# Reviewing a nanobody against a Colletotrichum ABM domain protein

The target is an ABM domain-containing protein from the fungus Colletotrichum, and the sequence used may be just one domain of it.

Target sequence: MTAQPVTLWCTLHPAKGREDELRQVLLDLAANVHKVESTCLRYEVFEKSGHSTDPSGVVFHLLEQWPAQADLDRHTQREWLVAVRQRFNDGLLAKDELIENVSKMGGFASRS

The binder is a 112-residue nanobody, numbered sequentially along its chain rather than by an antibody scheme.

Starting design: EVQLVESGGGLVQAGGSLRLSCVASGINYRLLYMAWYRQPPGNERDWVATILFDNTDYADSVKGRFTVSRDNAKNTLYLQMNSLEPEDTATYYCWDYIKDIWGQGTLVTVSS

The two are predicted to dock like this:
């Protein structure tokens, strides 16, 4: 059977006072994925708008897309990602990262 | 106990070059997410360069002149500094982001 793309929607809440640190870490990760994981189809970082009045504070999201589960598995096993995720668990995040598998229902990415 | 020790600083004339080294001690040490910072006399510590695995990034003031690299076989992080300017005068520190440890610093003085 043909492999299907794996799409993830991730949510990260930085610990209070560590918002700029997490922002830079996420951008560094995205740049490294772009450079060394050439099969990755999509790896985009978002900051939720309007957070100045949001009681939950700053929120970041990742949209990731991998050609198959095997590509995602290799990504999650990268020593540099494992090391960074230890920092997530050691106080960089205010709460556990939420990772959701999602499937595209339709729509468009770019207007042609 | 893990320690970072910088070396290679010294007095150099403007336009010259220096290569700084940061040697990490410790069994099974991996230089995965490292940075160089510098502290000019009487000023705050400023970011210079970062390396996450294979991805490098630089402060605008040093782009094209400085190159960060590492040799994991020698547990050594390098900063190659070319076309040095008097404004580059500072104590240079290496930082291991994953372990959150700093070296003692090495002084670079650039004379006009």
């Amino acid at each position: 059977m043909t492999a299907q793309p794996v799409t993830l929607w991730c949510t990260l809440h930085p610990a209070k006072g560590r918002e700029d640190e997490l922002r830079q870490v996420l951008l560094d990760l995205a740049a490294n994925v772009h450079k060394v994981e050439s099969t990755c189809l999509r790896y985009e970082v978002f900051e939720k708008s309007g957070h100045s009045t949001d009681p939950s504070g700053v929120v970041f999201h990742l949209l990731e897309q991998w050609p198959a589960q095997a590509d995602l598995d290799r990504h999650t096993q990268r020593e540099w990602l494992v090391a960074v995720r230890q920092r997530f668990n050691d106080g960089l995040l205010a709460k556990d990262e939420l990772i959701e598998n999602v499937s595209k229902m339709g729509g468009f990415a770019s207007r042609s | 106990e893990v320690q970072l020790v910088e070396s290679g600083g010294g007095l150099v004339q403007a336009g010259g070059s220096l290569r700084l080294s940061c040697v990490a001690s410790g069994i099974n040490y991996r230089l995965l997410y490292m940075a160089w910072y510098r502290q000019p006399p009487g000023n705050e510590r400023d970011w210079v360069a970062t390396i996450l695995f294979d991805n490098t990034d630089y402060a605008d003031s040093v782009k094209g002149r400085f190159t960060v690299s590492r040799d994991n076989a020698k547990n050594t992080l390098y900063l190659q500094m070319n076309s040095l300017e008097p404004e580059d005068t500072a104590t240079y520190y290496c930082w291991d982001y994953i372990k959150d440890i700093w070296g003692q610093g090495t002084l670079v003085t650039v004379s006009s």

The site spans two helical stretches of the target, Glu21 to Val36 and Glu79 to Arg87, plus the loop residue Leu92. It mixes charged side chains with hydrophobic ones such as Val25, Leu29, Trp80 and Val84.

All structures and binding changes here are computational predictions, not observations. Each design is made from, and compared with, the best so far, called the baseline.

## 1. D54Y

The binder's Asp54, in CDR2, makes backbone hydrogen bonds with the target's Asn32 and Lys35 and rests against Val36. The D54Y variant is predicted to bind the target worse. Tyrosine lies against Lys35 and Val36 but loses the Asn32 bond. Elsewhere, the binder's Arg30 adds packing with Glu79, and its Asp57 moves away from the target's Asp28. The lost bond and lost negative charge may outweigh these gains.

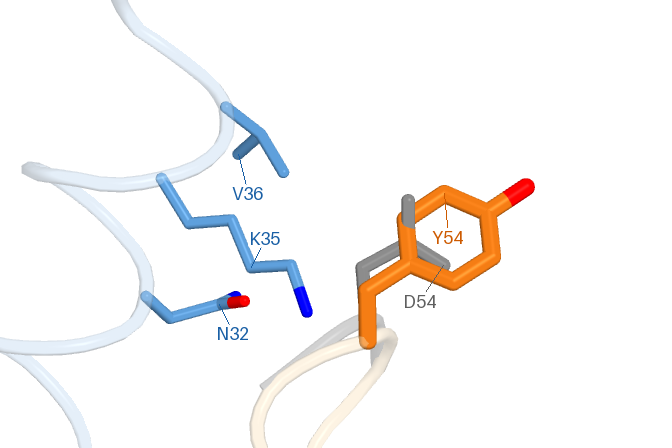
D54Y is shown with the target's Asn32, Lys35 and Val36, with the old side chain gray, the new one orange and target residues blue. Dashes in these pictures mark polar contacts in a single prediction; only those that persist from model to model count as bonds in the text.

## 2. I98T

Ile98, in the binder's CDR3, sits against the target's Ala83 and Val84. The bottom line on I98T is much poorer predicted binding. The variant has no reliable placement on the target. Threonine keeps isoleucine's branching but is smaller and polar, so it probably covers this hydrophobic patch poorly.

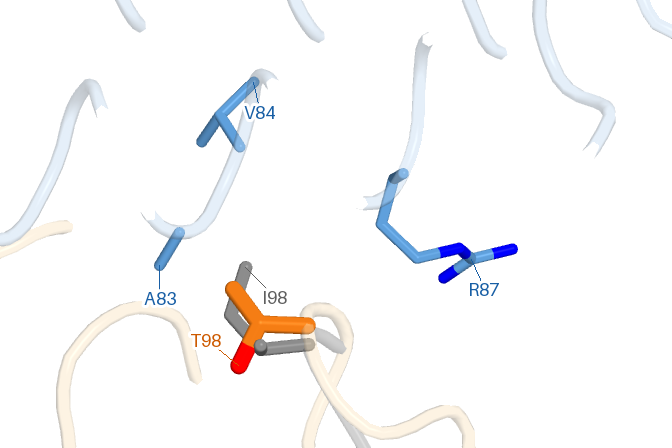
I98T is shown beside the target's Ala83, Val84 and Arg87.

## 3. D54E

This mutation lengthens the binder's Asp54, next to the target's Asn32, Lys35 and Val36, while keeping its charge. For predicted binding, D54E is beneficial, and it becomes the baseline. Glutamate makes the same contacts as aspartate, so they do not explain the gain. Its longer reach may place the charge more favorably near Lys35, although no salt bridge appears.

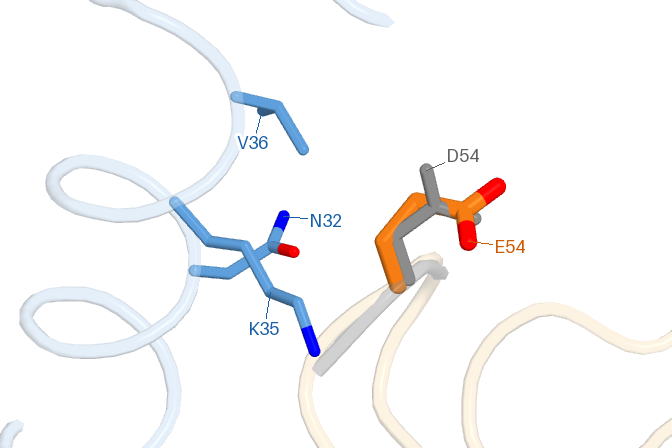
D54E is shown with the target's Asn32, Lys35 and Val36.

## 4. D57I

The binder's Asp57, in CDR2, lies close to the target's Asp28, a pairing of like charges. Once D57I is made, the modelled interaction is severely undermined. Isoleucine removes the repulsion and touches Asp28, but the binder's Tyr33 loses contact with Val25, and its Glu54 and Asn55 lose their backbone bonds to Asn32. The branched, nonpolar side chain seems to shift CDR2, costing more than the repulsion does.

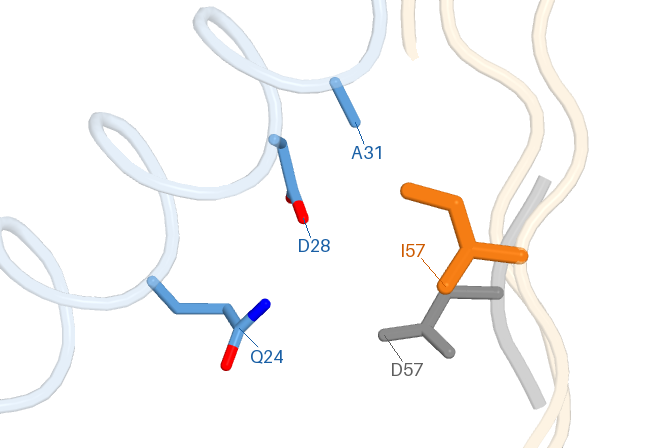
D57I is shown near the target's Gln24, Asp28 and Ala31.

## 5. D100Y

Asp100, in the binder's CDR3, only grazes the target's Arg87. The D100Y variant is expected to bind far worse, and its position on the target is uncertain. So light a contact explains little. Aspartate may offer a useful charge near Arg87 or support the loop's shape, or tyrosine may simply be too bulky.

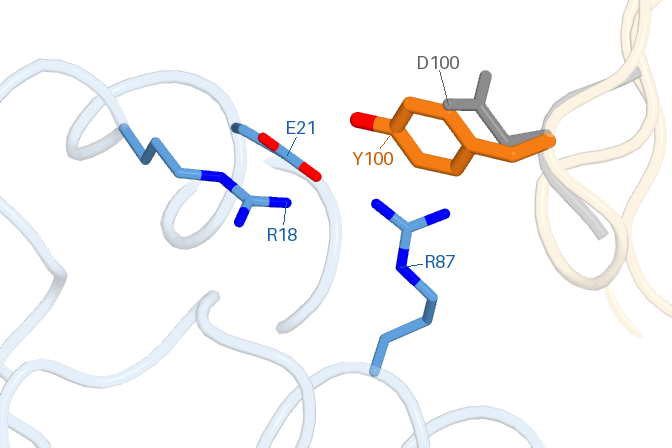
D100Y is laid onto the baseline's pose near the target's Arg18, Glu21 and Arg87.

## 6. F53W

The binder's Phe53, in CDR2, nestles against the target's Asn32, Val36 and Trp80. F53W comes out with improved predicted binding and joins D54E in the baseline. Tryptophan keeps those contacts and also reaches Glu79. Its larger ring system probably fills more of the space between the two helical stretches.

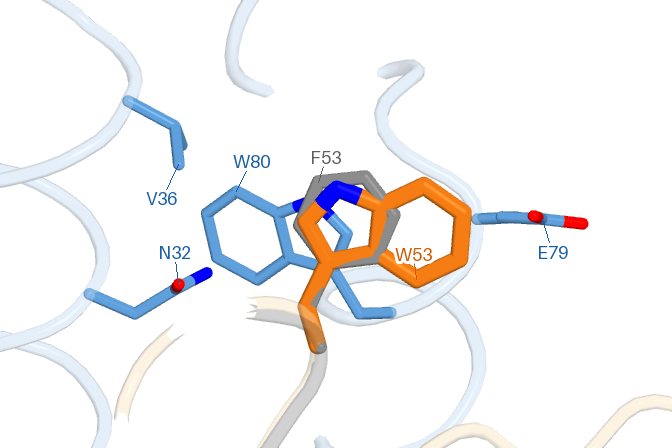
F53W is shown among the target's Asn32, Val36, Glu79 and Trp80.

## 7. I98R

Arginine replaces the binder's Ile98, which covers the target's Ala83 and Val84. For modelled binding, I98R is highly detrimental, and no dependable complex emerges. A long, charged side chain is probably a poor match for this small nonpolar patch, especially with the target's positive Arg87 nearby.

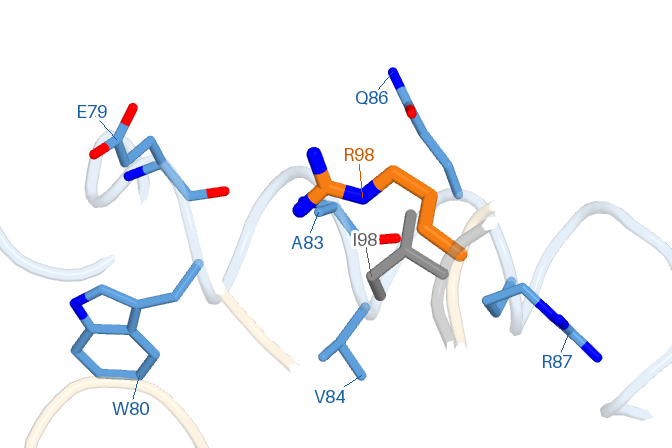
I98R is laid onto the baseline's pose near the target's Trp80, Ala83, Val84 and Arg87.

## 8. Y97Q

The binder's Tyr97, in CDR3, hydrogen-bonds to the target's Glu21, lies against Glu21, Val25 and Arg87, and makes a backbone bond with Arg87. With Y97Q in place, the predicted interaction is greatly weakened. Only the backbone bond survives. Glutamine can form hydrogen bonds, but apparently cannot reproduce the ring's reach and broad surface.

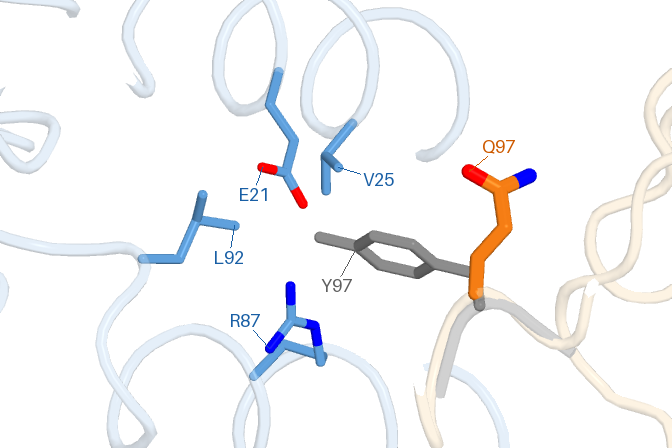
Y97Q is shown with the target's Glu21, Val25, Arg87 and Leu92.

## 9. Y97D

Aspartate replaces the binder's Tyr97, whose ring spans the target's Glu21, Val25 and Arg87. The Y97D variant is predicted to bind much worse, with no trustworthy binding geometry. Aspartate could in principle pair with Arg87, but it probably leaves Val25 uncovered, as glutamine does, and may also repel Glu21.

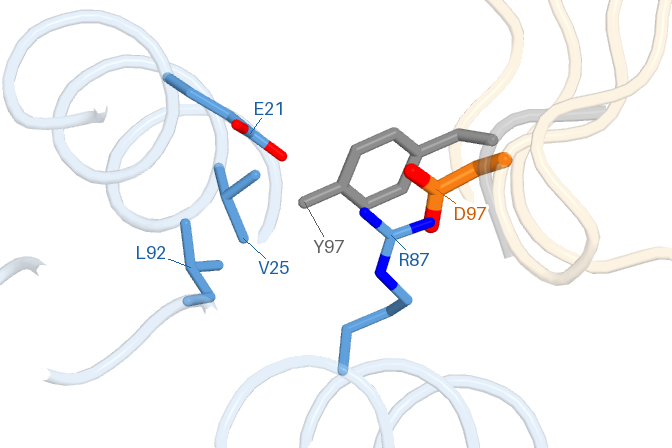
Y97D is laid onto the baseline's pose beside the target's Glu21, Val25, Arg87 and Leu92.

## 10. Y33R

The binder's Tyr33, in CDR1, contacts the target's Val25, Asp28 and Val84 and hydrogen-bonds to Asp28. The result for Y33R is far poorer computed binding, without a convincing docked arrangement. Although arginine complements Asp28 in charge, it probably cannot replace a ring that fits against both valines.

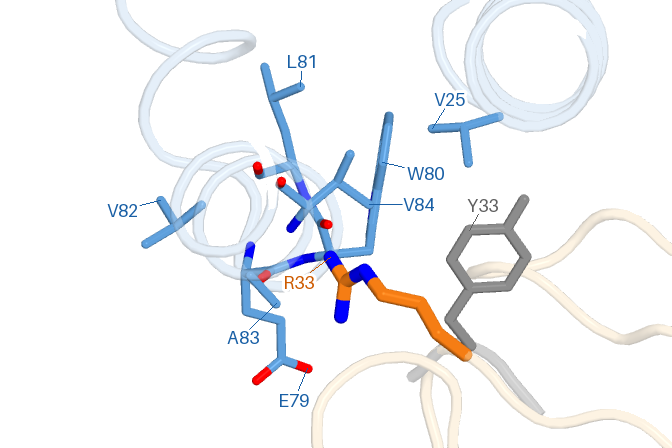
Y33R is laid onto the baseline's pose near the target's Val25, Trp80 and Val84.

## 11. T50Y

Thr50, in the binder's CDR2, just brushes the target's Asp28. For predicted binding, T50Y is strongly detrimental, and the model cannot settle on a placement. Threonine offers little direct contact to lose, so crowding by the much larger tyrosine is a plausible cause.

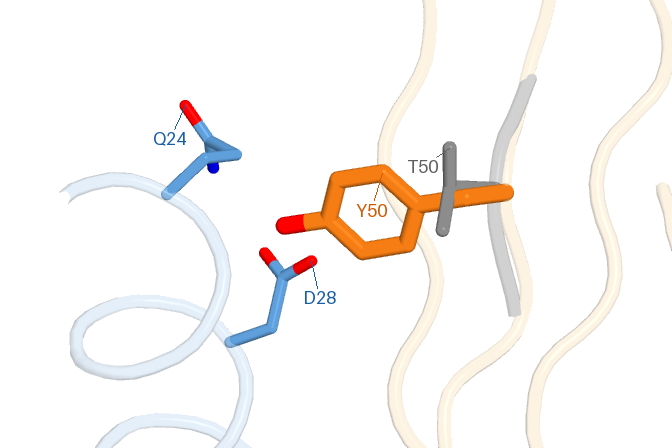
T50Y is laid onto the baseline's pose next to the target's Gln24 and Asp28.

## 12. I98L

The binder's Ile98, against the target's Ala83 and Val84, changes to its isomer leucine. Once I98L is made, the predicted interaction is weakened, though less than with threonine or arginine. Leucine touches the same residues, so the contacts alone do not account for the loss. Hydrophobicity probably preserves the pose, while isoleucine's branching gives the closer fit.

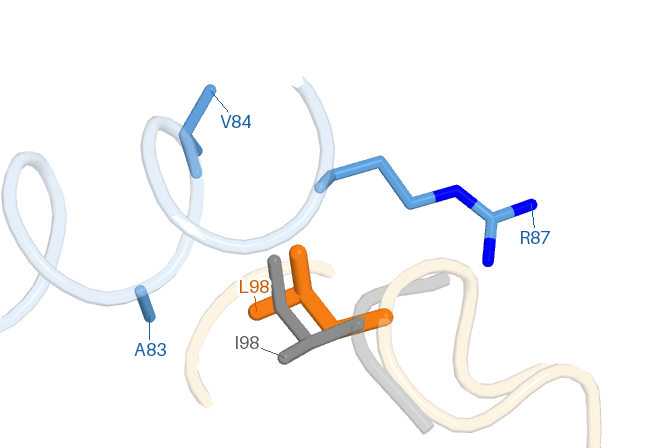
I98L is shown beside the target's Ala83, Val84 and Arg87.

## 13. Y33K

Lysine replaces the binder's Tyr33, which bonds to the target's Asp28 and touches Val25 and Val84. The Y33K variant is expected to bind far worse, and how it would sit is unclear. As with arginine, a flexible positive side chain seems no substitute for tyrosine's flat surface and hydroxyl.

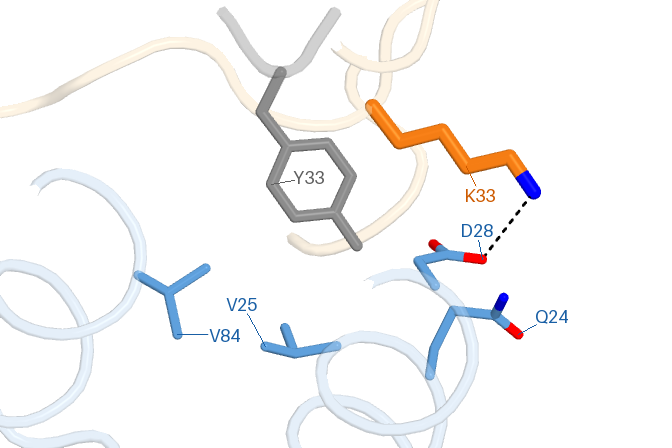
Y33K is shown with the target's Gln24, Val25, Asp28 and Val84.

## 14. N55K

The binder's Asn55, in CDR2, rests on the target's Ala31 and Asn32 and makes a backbone bond with Asn32. The bottom line on N55K is much poorer predicted binding, with no credible pose. Lysine may be too long for a spot so close to the helix, and its charge may conflict with the target's Lys35.

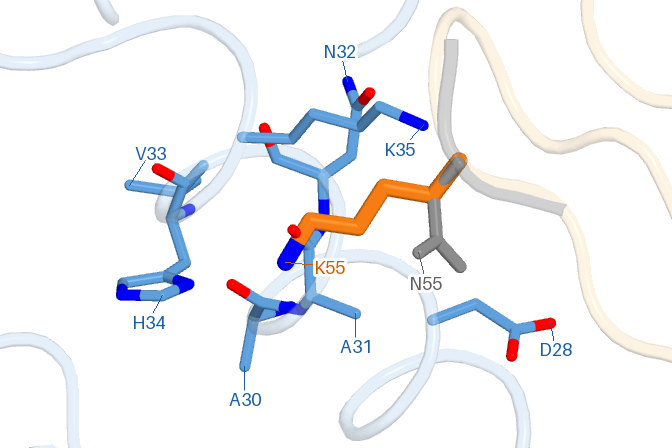
N55K is laid onto the baseline's pose near the target's Asp28, Ala31, Asn32 and Lys35.

## 15. I98E

Glutamate replaces the binder's Ile98 over the target's Ala83 and Val84. For computed binding, I98E is very damaging, and the complex cannot be modelled with confidence. Since both charges and the polar threonine fare badly here, the patch appears to need nonpolar cover more than the nearby Arg87 needs a partner.

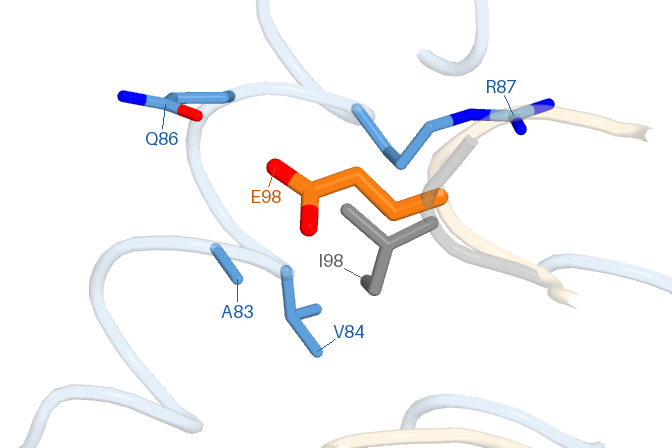
I98E is laid onto the baseline's pose by the target's Ala83, Val84, Gln86 and Arg87.

## 16. W53M

The binder's Trp53 contacts the target's Asn32, Val36, Glu79 and Trp80. After W53M, the modelled interaction is badly undermined. Methionine touches only Trp80. The binder's Glu54 and Asn55 lose their backbone bonds to Asn32, and Glu54 leaves Val36. A new salt bridge and packing between the binder's Asp100 and the target's Arg87 do not compensate. A broad ring at 53 probably holds the neighboring CDR2 residues against the helix.

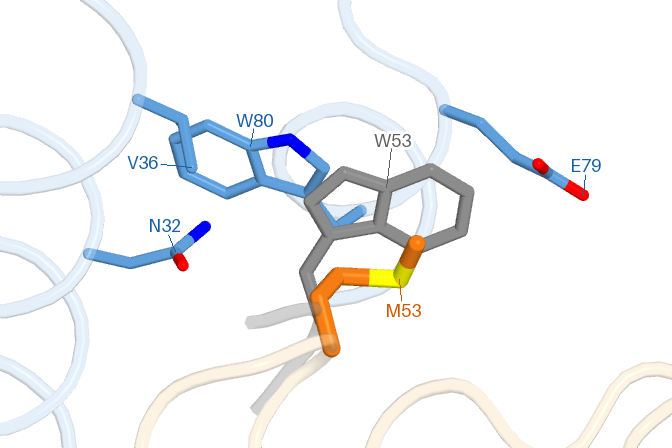
W53M is shown among the target's Asn32, Val36, Glu79 and Trp80.

## 17. N55S

Serine replaces the binder's Asn55, which lies on the target's Ala31 and Asn32. The N55S variant is predicted to bind about the same, so the baseline keeps asparagine. Serine retains both the packing and the backbone bond with Asn32. Together with the lysine result, this suggests the position needs a compact, neutral residue rather than the amide itself.

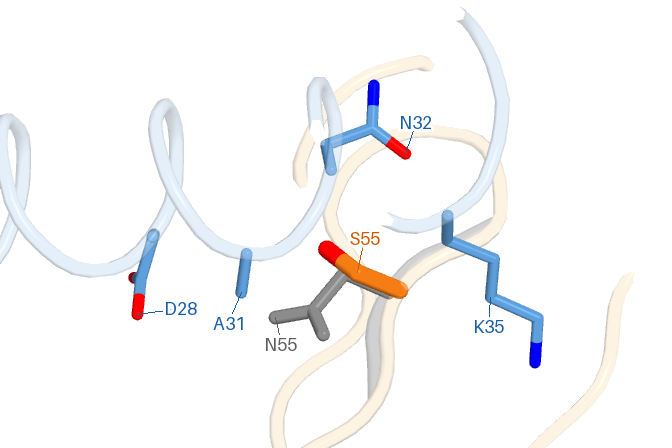
N55S is shown with the target's Asp28, Ala31, Asn32 and Lys35.

## 18. L52T

The binder's Leu52, in CDR2, fits against the target's Asp28, Leu29 and Asn32. L52T gives far poorer predicted binding and no well-defined complex. The shorter, more polar threonine probably falls short of Leu29, leaving a gap in the interface.

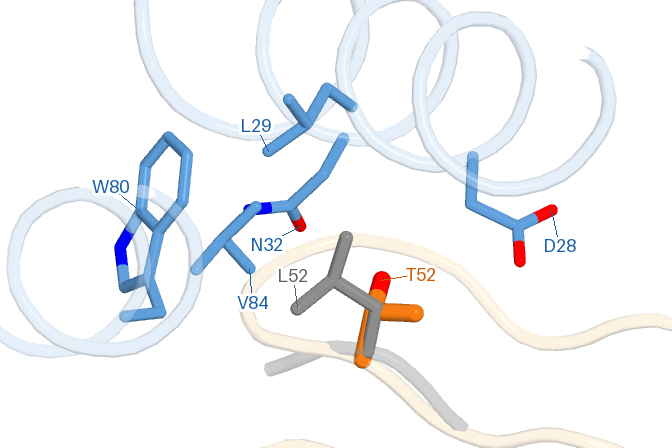
L52T is laid onto the baseline's pose near the target's Asp28, Leu29, Asn32, Trp80 and Val84.

## 19. Y97V

Valine replaces the binder's Tyr97, which engages the target's Glu21, Val25 and Arg87. For predicted binding, Y97V is highly detrimental. Valine keeps only the backbone bond with Arg87, and the interface rearranges. The binder's Asn55 meets Lys35, its Trp95 meets Glu21, and its Asp100 forms a salt bridge with Arg18. Meanwhile, its Trp53 leaves Val36 and Glu79, and its Glu54 loses the Asn32 bond. Hydrophobicity without tyrosine's reach seems insufficient to hold the pose.

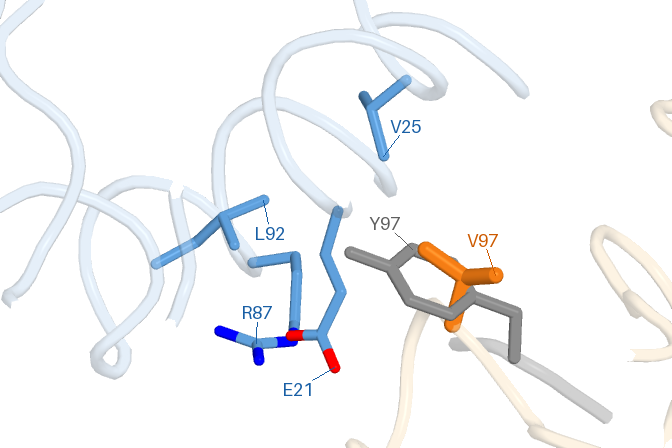
Y97V is shown with the target's Glu21, Val25, Arg87 and Leu92.

## The best design and what the target wants

The best design carries D54E and F53W, each an improvement when introduced. It is predicted to bind far better than the starting design, and its interface is modelled with confidence.

Final design: EVQLVESGGGLVQAGGSLRLSCVASGINYRLLYMAWYRQPPGNERDWVATILWENTDYADSVKGRFTVSRDNAKNTLYLQMNSLEPEDTATYYCWDYIKDIWGQGTLVTVSS

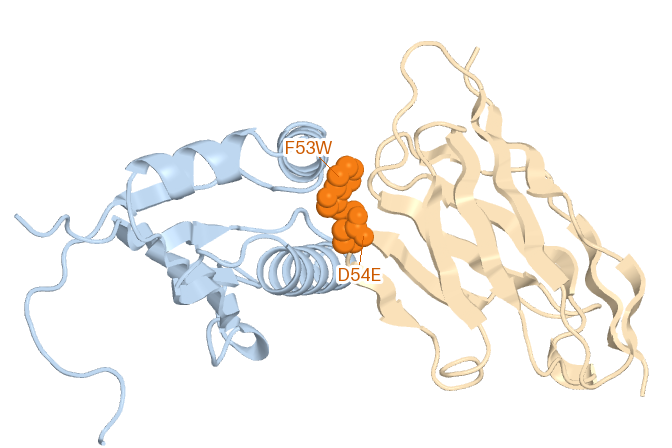
The final complex shows the target in pale blue and the binder in pale orange, with side chains that differ from the start as orange spheres.

The predictions favor aromatic residues at three binder positions: Tyr33 against the target's Val25, Asp28 and Val84, Trp53 between Val36 and Trp80, and Tyr97 across Glu21, Val25 and Arg87. They also favor closely fitted aliphatic residues, with Leu52 on the target's Leu29 and Ile98 on Ala83 and Val84.

Along the helix bearing the target's Asn32, glutamate is preferred at binder position 54, and asparagine or serine at 55. Their backbone bonds with Asn32 appear worth protecting. The binder's Arg30 and Leu32 contact the target's Glu79, the former through a salt bridge, but neither is tested here.

The predictions argue against shrinking the aromatic residues, adding polarity at 52 or 98, placing tyrosine at 50, 54 or 100, and using lysine at 55. They also discourage trading packing for apparent charge complementarity, or relieving the repulsion at 57 with isoleucine. Among the mutations tried, this target favors modest extensions that keep the existing chemistry and contacts.